# Fitting a nanobody to 4a-hydroxytetrahydrobiopterin dehydratase

The site on this Patescibacteria group 4a-hydroxytetrahydrobiopterin dehydratase posed a problem of mixed chemistry. A short helix displayed opposite charges beside exposed hydrophobic side chains, with a strand on one side and a proline-rich N-terminus on the other. A binder had to cover the nonpolar surface while giving the polar groups partners or access to water. Structures and binding outcomes here were all computed, and none came from measurement.

Target sequence: MPAPEKLSAHHCVPCEGGVDPLTREEFSVYLPQVSEWQIKEEKSLEREFVCENFKDAVAFINQIAQVAESEGHHPDLYLHDYKKIRVTLSTHAIKGLSVNDFVLAVKIDALRSAHS

Starting nanobody (VHH): QVQLVESGGGLVQAGGSLRLSCAASGFTDDLLIMYWYRQAPGKEREWVAAILLRLGLTRYADSVKGRFTISRDNAKNTVYLQMNSLKPEDTAVYYCNVISLDSDGRPQQYWGQGTQVTVSA

The two are predicted to dock like this:
């Protein structure tokens, strides 16, 4: 059996309905790679990003959009308090978490790899 | 408070065996996975083995598969790494690492201080 694979080297794959969401035990192997994200009700990942200003926040949204389009998997994005972006990831077709949610979370983190 | 303590390291000849222990204390109910990692001098820390604590499912790095066995003692809140057929390239500091989720769903990661394993030719 291989090592826990780096999610950053993966790509999202189409997730049709008819498969079960990842269970807590199944997705727990990915948690070290998404440690800044919060698991919500075992159905979604959430992280809040604080940008420098409003212009930077809009630029960050556009960077996320480019990654999401290239992967074919899309987060919910909520810009609030002029520079804060709340990102929520889930797989609507299965009403829960898939590997795609974790792949995209890691790639979004890479856009802002340093918090400073 | 929360503490992971590795033990069982030492000096052993190639072909020999050691059993490492990782004793966990001060943890809440949400321990998910325990890993063993190792770090040789001048190298990055690398993954060795994992156990899903509730299900008992195990995984191993290819370099140790068939030689190392990870297990847990349900009575002692302790995880073990049985290392057989040791090679000089297994020389490293071995660390245990535990992943949990807190009540807010945030991942928490804890590391032990490490135990030295030295395998002589």

Residues are numbered sequentially along each chain, not by an antibody scheme. Each round began from the parent, the best design up to that point.

## 1. L32Q

The swap L32Q replaced a CDR1 leucine that rested against target Arg24 and Ser28. Predicted affinity fell, and the starting design remained the parent. The variant could not be placed reliably on the target, but a neutral amide may have given up nonpolar contact without offering enough in return.

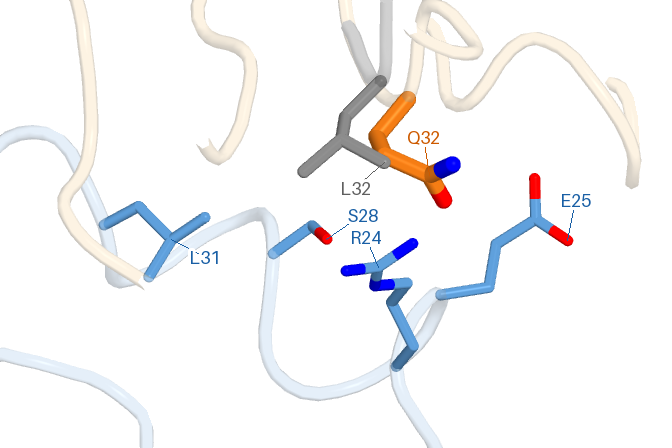
L32Q beside target Arg24, Glu25, Ser28 and Leu31, with the old side chain in gray, the new one in orange and target residues in blue. Each close-up shows one of several predicted models, with close polar atoms joined by dashes; the text follows the consensus of the predictions, so the two can differ.

## 2. L31P

Binder Leu31 in CDR1 had no consistent partner on the target. With L31P, predicted binding was stronger, and this variant became the parent. Proline found no steady partner either, although binder Leu52 gained contact with target Met1 and binder Arg54 stopped packing against target Glu25. Proline restricts the backbone, so the benefit may have come through loop shape.

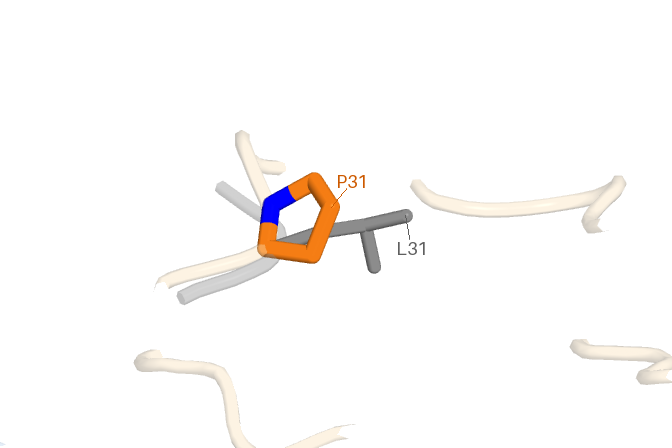
L31P, with no target residue near enough to be drawn.

## 3. P107L

In CDR3, P107L removed a proline lying against target Leu31 and Ser35. The variant was far inferior by the score and was dropped. No dependable binding geometry emerged. The compact ring probably fitted the end of the helix and shaped CDR3 in a way that leucine could not.

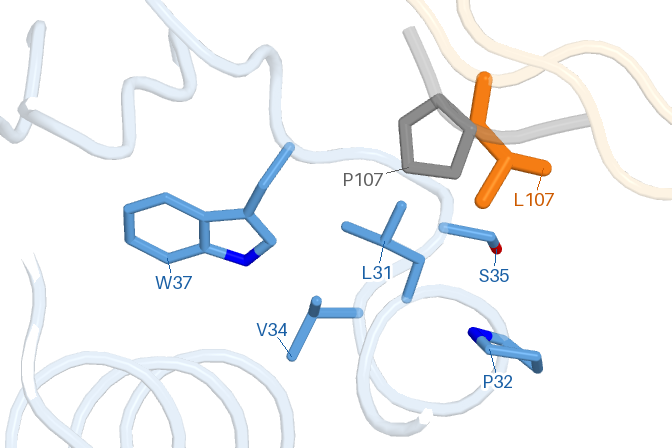
P107L near target Leu31, Pro32, Ser35 and Trp37.

## 4. R106L

Binder Arg106 lay along target Gln38 before the swap R106L. Predicted affinity decreased sharply, so arginine stayed. The modelled complex was too uncertain to read, but a long side chain with a polar tip plausibly suited this exposed glutamine better than a branched hydrocarbon did.

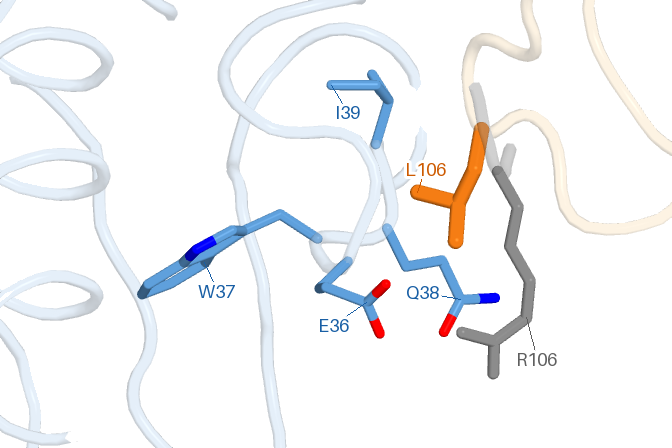
R106L, superimposed on the parent's pose, with target Glu36, Trp37, Gln38 and Ile39.

## 5. I33M and R54K

This round combined I33M and R54K. Binder Ile33 touched target Met1, Ser28 and Val29, while Arg54 in CDR2 formed a salt bridge with target Glu25. The pair was predicted to be harmful and was not kept. With simultaneous changes and no trustworthy structure, the round could not assign the loss to either swap.

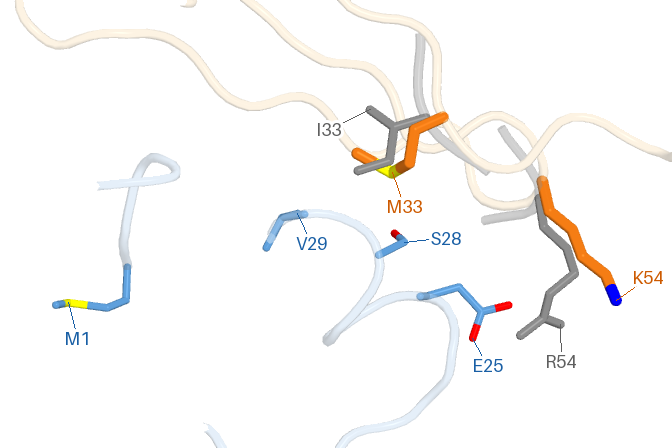
I33M and R54K with target Met1, Glu25, Ser28 and Val29.

## 6. L52R

L52R put a positive charge in CDR2, where leucine had contacted target Met1 and Glu25. Predicted binding was much weaker, and the parent stood. The variant had no well-defined placement. Despite the nearby glutamate, arginine may have been too long or too costly to bury here.

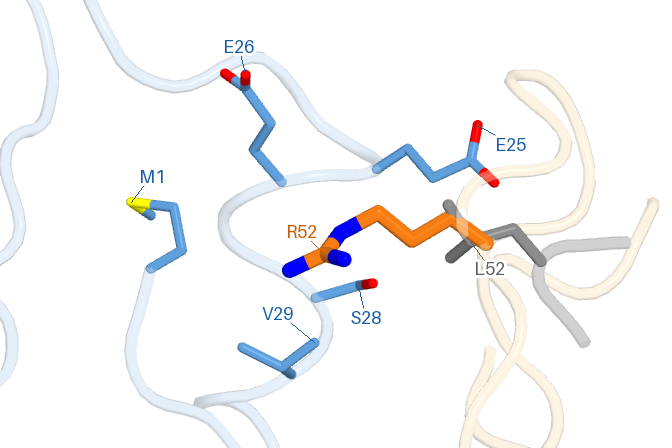
L52R among target Met1, Glu25, Glu26, Ser28 and Val29.

## 7. G105L

Gly105 in CDR3 was hydrogen-bonded to target Ile39, backbone to backbone, and G105L gave it a side chain. Predicted affinity fell steeply, so glycine was retained. No reliable complex was obtained. Glycine allows close approach and unusual backbone angles, either of which the loop may have needed beside the strand.

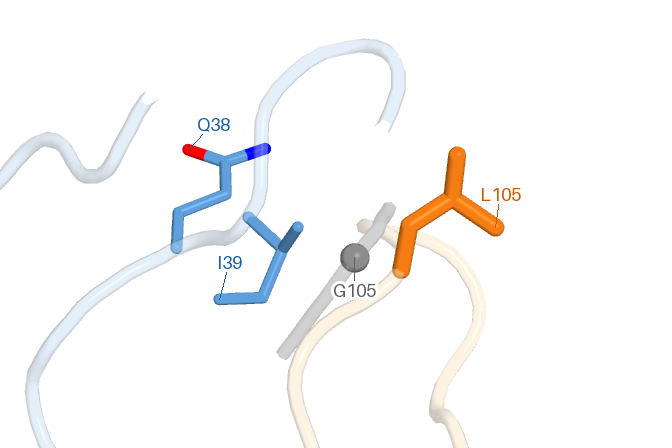
G105L, overlaid on the parent's pose, beside target Gln38 and Ile39.

## 8. Y35I and R59K

Y35I and R59K were made together. Binder Tyr35 only grazed target Pro4 and Val29, and binder Arg59 lay against target Met1. Predicted affinity rose substantially, and both swaps entered the parent.

Ile35 now packed against target Pro4, and Lys59 reached target Ala3 as well as Met1. Elsewhere, binder Glu44 gained a salt bridge to target Lys6, while binder Gln109 met target Pro32 and hydrogen-bonded to its backbone. The smaller side chains may have let the surfaces settle closer together, though neither swap could be credited alone.

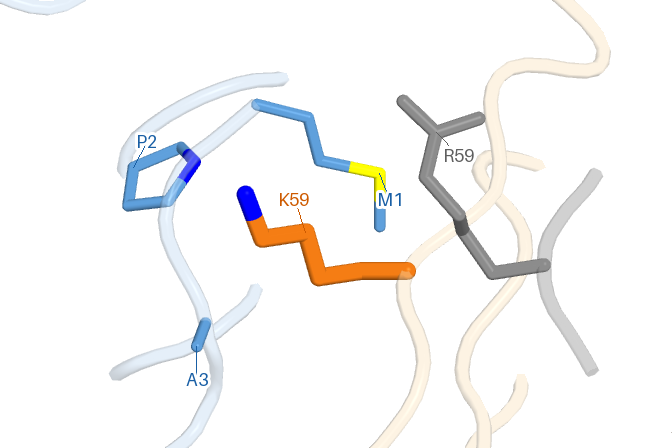
R59K with target Met1, Pro2 and Ala3.

## 9. D104G

D104G removed the side chain of a CDR3 aspartate whose backbone hydrogen-bonded to target Gln38. The swap was predicted to be harmless, but brought no clear gain and was not adopted. Glycine made the same bond, suggesting that the carboxylate contributed little.

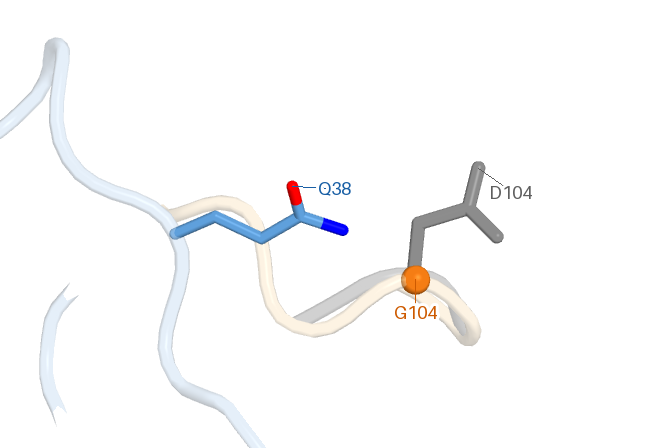
D104G next to target Gln38.

## 10. A50I

Ala50 in CDR2 made only glancing contact with target Met1 and Pro4. Enlarging it through A50I weakened predicted binding, and alanine stayed. Isoleucine did pack against target Pro4, but binder Glu44 lost its salt bridge to target Lys6, and binder Gln109 its hydrogen bond to target Pro32. The added bulk may have nudged the partners out of alignment.

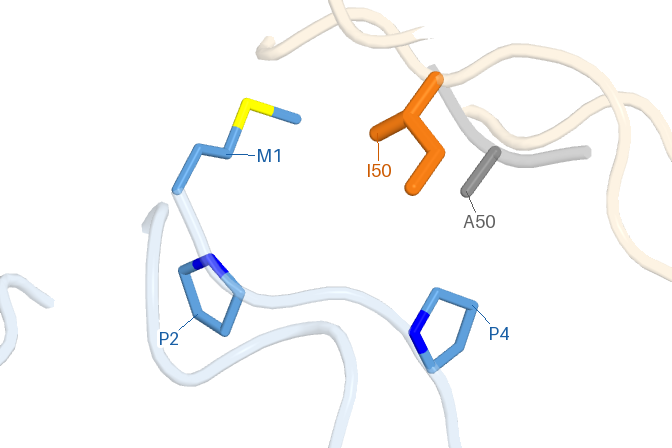
A50I facing target Met1, Pro2 and Pro4.

## 11. R54K and G105R

R54K altered the binder's salt bridge partner for target Glu25, while G105R replaced the glycine bonded to the backbone of target Ile39. The combination was far inferior by the score and was discarded.

Arg105 kept the backbone bond and added packing and hydrogen bonding to Ile39, but its charge sat near target Lys40. Lys54 likewise lay near target Arg24. Binder Leu101 lost contact with target Ile39, and binder Arg106 traded its hydrogen bond with target Gln38 for one to the backbone of Glu36. Charge repulsion and a disturbed CDR3 could both have contributed, and the latter would also fit G105L.

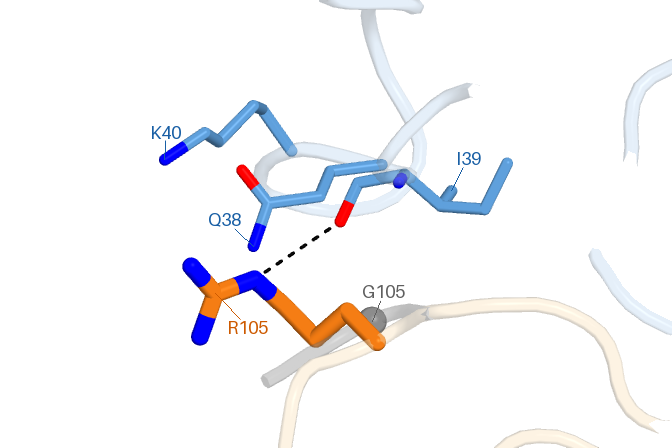
G105R alongside target Gln38, Ile39 and Lys40.

## 12. K59Q

K59Q neutralized the binder lysine that touched target Met1 and Ala3. Predicted affinity was essentially unchanged, and the parent kept lysine. Glutamine preserved those contacts and added a hydrogen bond to the Met1 backbone, so a positive charge seemed unnecessary here.

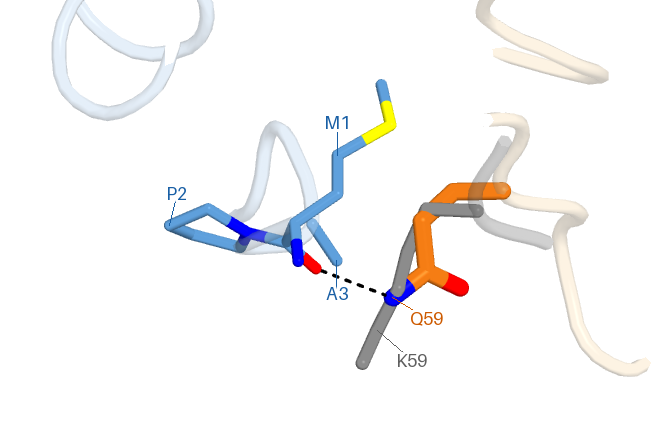
K59Q with target Met1, Pro2 and Ala3.

## 13. R54K

R54K was now made alone, on the binder arginine paired with target Glu25. Predicted binding stayed about level, and the parent was unchanged. Lysine only brushed Glu25, implying that the salt bridge was dispensable. This pointed to G105R as the main liability in round 11 and, less firmly because the parent differed, to I33M in round 5.

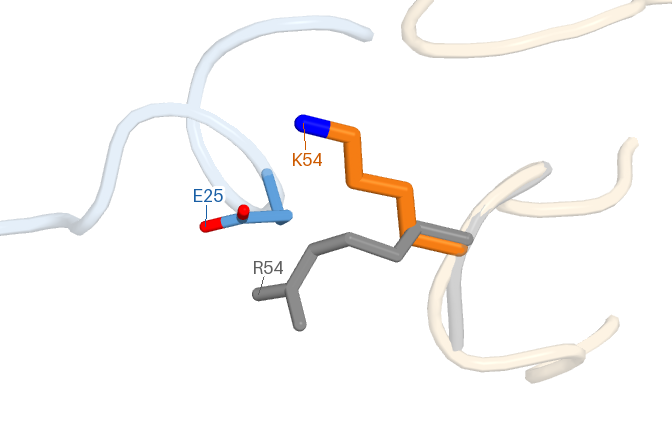
R54K near target Glu25.

## 14. L57K

Leu57 in CDR2 leaned on target Met1 before L57K. The variant was comparable by the score and was not carried forward. Lysine made little contact with Met1, and the bonds from binder Glu44 to target Lys6 and binder Gln109 to target Pro32 disappeared. Those same losses therefore probably did not explain round 10 by themselves.

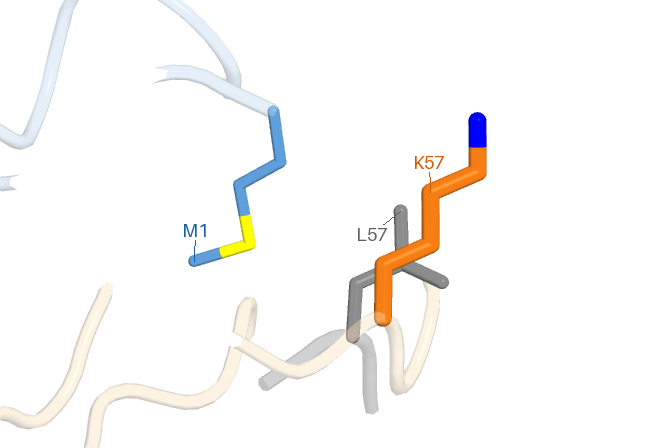
L57K beside target Met1.

## 15. L32D

L32D placed an acid where binder Leu32 touched target Arg24 and Ser28. Predicted affinity increased, and the variant became the parent.

Asp32 formed a salt bridge with target Arg24 and contacted target Leu31. Binder Ile35 gained target Pro32, and binder Leu52 moved from target Met1 to Val29. Against this, binder Arg54 came near the like-charged target Arg24, binder Ile33 left target Ser28, and the salt bridge of binder Glu44 was lost. Since glutamine had lowered predicted affinity here, the gain likely reflected charge pairing rather than polarity alone.

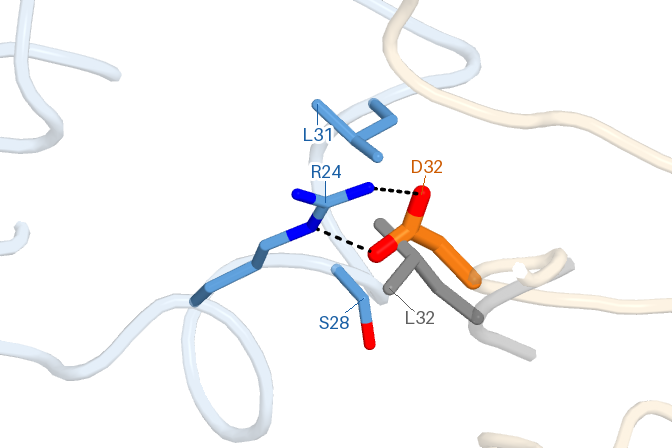
L32D with target Arg24, Ser28 and Leu31.

## 16. P107L and Q109M

P107L was paired with Q109M in CDR3. Binder Pro107 sat against target Ser35 and Ile39, while Gln109 by now only skimmed target Pro32 and Ser35. Predicted binding was weaker, and neither swap was kept.

Leu107 contacted target Leu31 and Ser35, and Met109 remained marginal. Binder Leu101 gained a backbone hydrogen bond to target Arg24 and contact with Ile39, while binder Lys59 lost its packing against target Glu5. These contacts did not readily explain the decline, although losing the proline's constraint would agree with round 3.

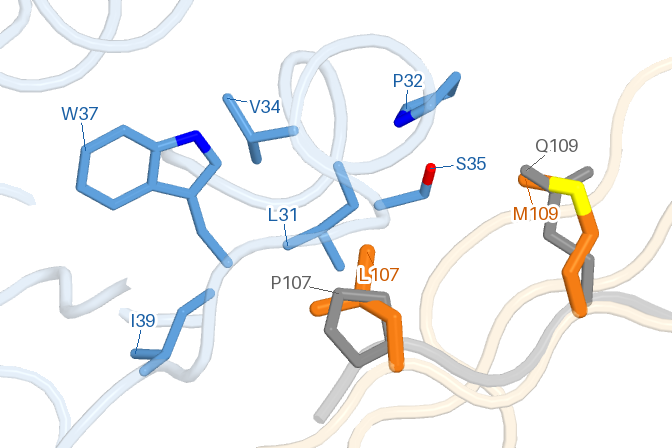
P107L and Q109M near target Leu31, Pro32, Ser35 and Ile39.

## 17. R54F

Binder Arg54 lay against target Arg24 and Glu25, close to the former's positive charge. R54F, which substituted an aromatic ring, was predicted to be very harmful and was rejected. Phenylalanine still touched Glu25, but binder Asp32 lost target Leu31, binder Ile35 lost target Pro4, and the packing of binder Lys59 shifted from target Glu5 to Met1. Given that lysine had been tolerated, this charged patch probably preferred a flexible, well-hydrated side chain.

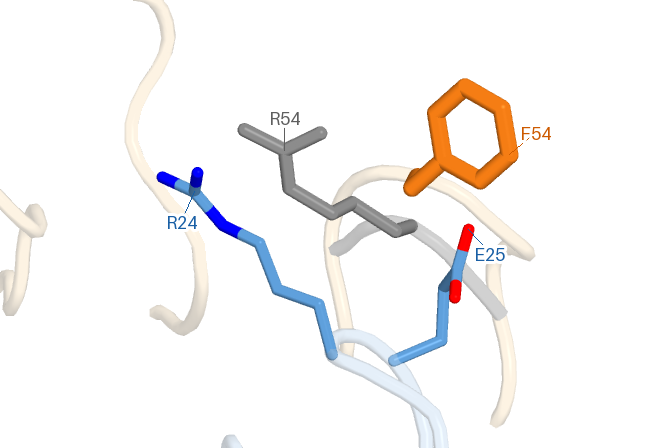
R54F beside target Arg24 and Glu25.

## The resulting design

The best design came from round 15. It carried L31P, L32D, Y35I and R59K, had a confidently modelled interface, and was far superior to the start by the score.

Final sequence: QVQLVESGGGLVQAGGSLRLSCAASGFTDDPDIMIWYRQAPGKEREWVAAILLRLGLTKYADSVKGRFTISRDNAKNTVYLQMNSLKPEDTAVYYCNVISLDSDGRPQQYWGQGTQVTVSA

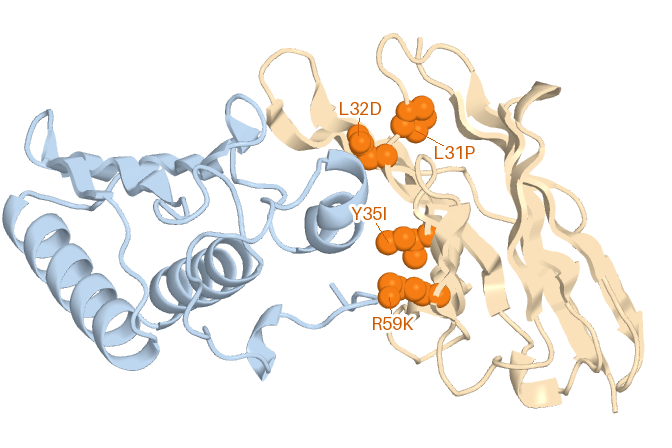
The final complex, with the target in pale blue, the binder in pale orange and side chains that differ from the start as orange spheres.

## What this target wants from a binder

On the helix, the predictions favored an acid at binder position 32 to pair with target Arg24, next to a broad aliphatic surface. Binder Ile33 and Leu52 covered target Val29, Ile99 and Leu101 covered target Leu31, and Ile35 spanned target Pro4 and Pro32. Proline was favored at binder position 31, apparently indirectly. Position 54 accepted arginine or lysine.

Along the strand at target Gln38 and Ile39, they favored backbone hydrogen bonds from a CDR3 retaining Gly105, Arg106 and Pro107, while the side chain at 104 was expendable.

At the target's N-terminus, framework Tyr37, Trp47 and Trp111 supplied aromatic contacts in the model, though none was varied. Binder Ile35 and Lys59 were favored as a pair, and glutamine at 59 or lysine at 57 was tolerated.

The predictions argued against bulk at binder positions 50 and 105, glutamine at 32, arginine at 52, phenylalanine at 54, and leucine at 106 or 107. A larger side chain could make new contacts and still lower predicted affinity.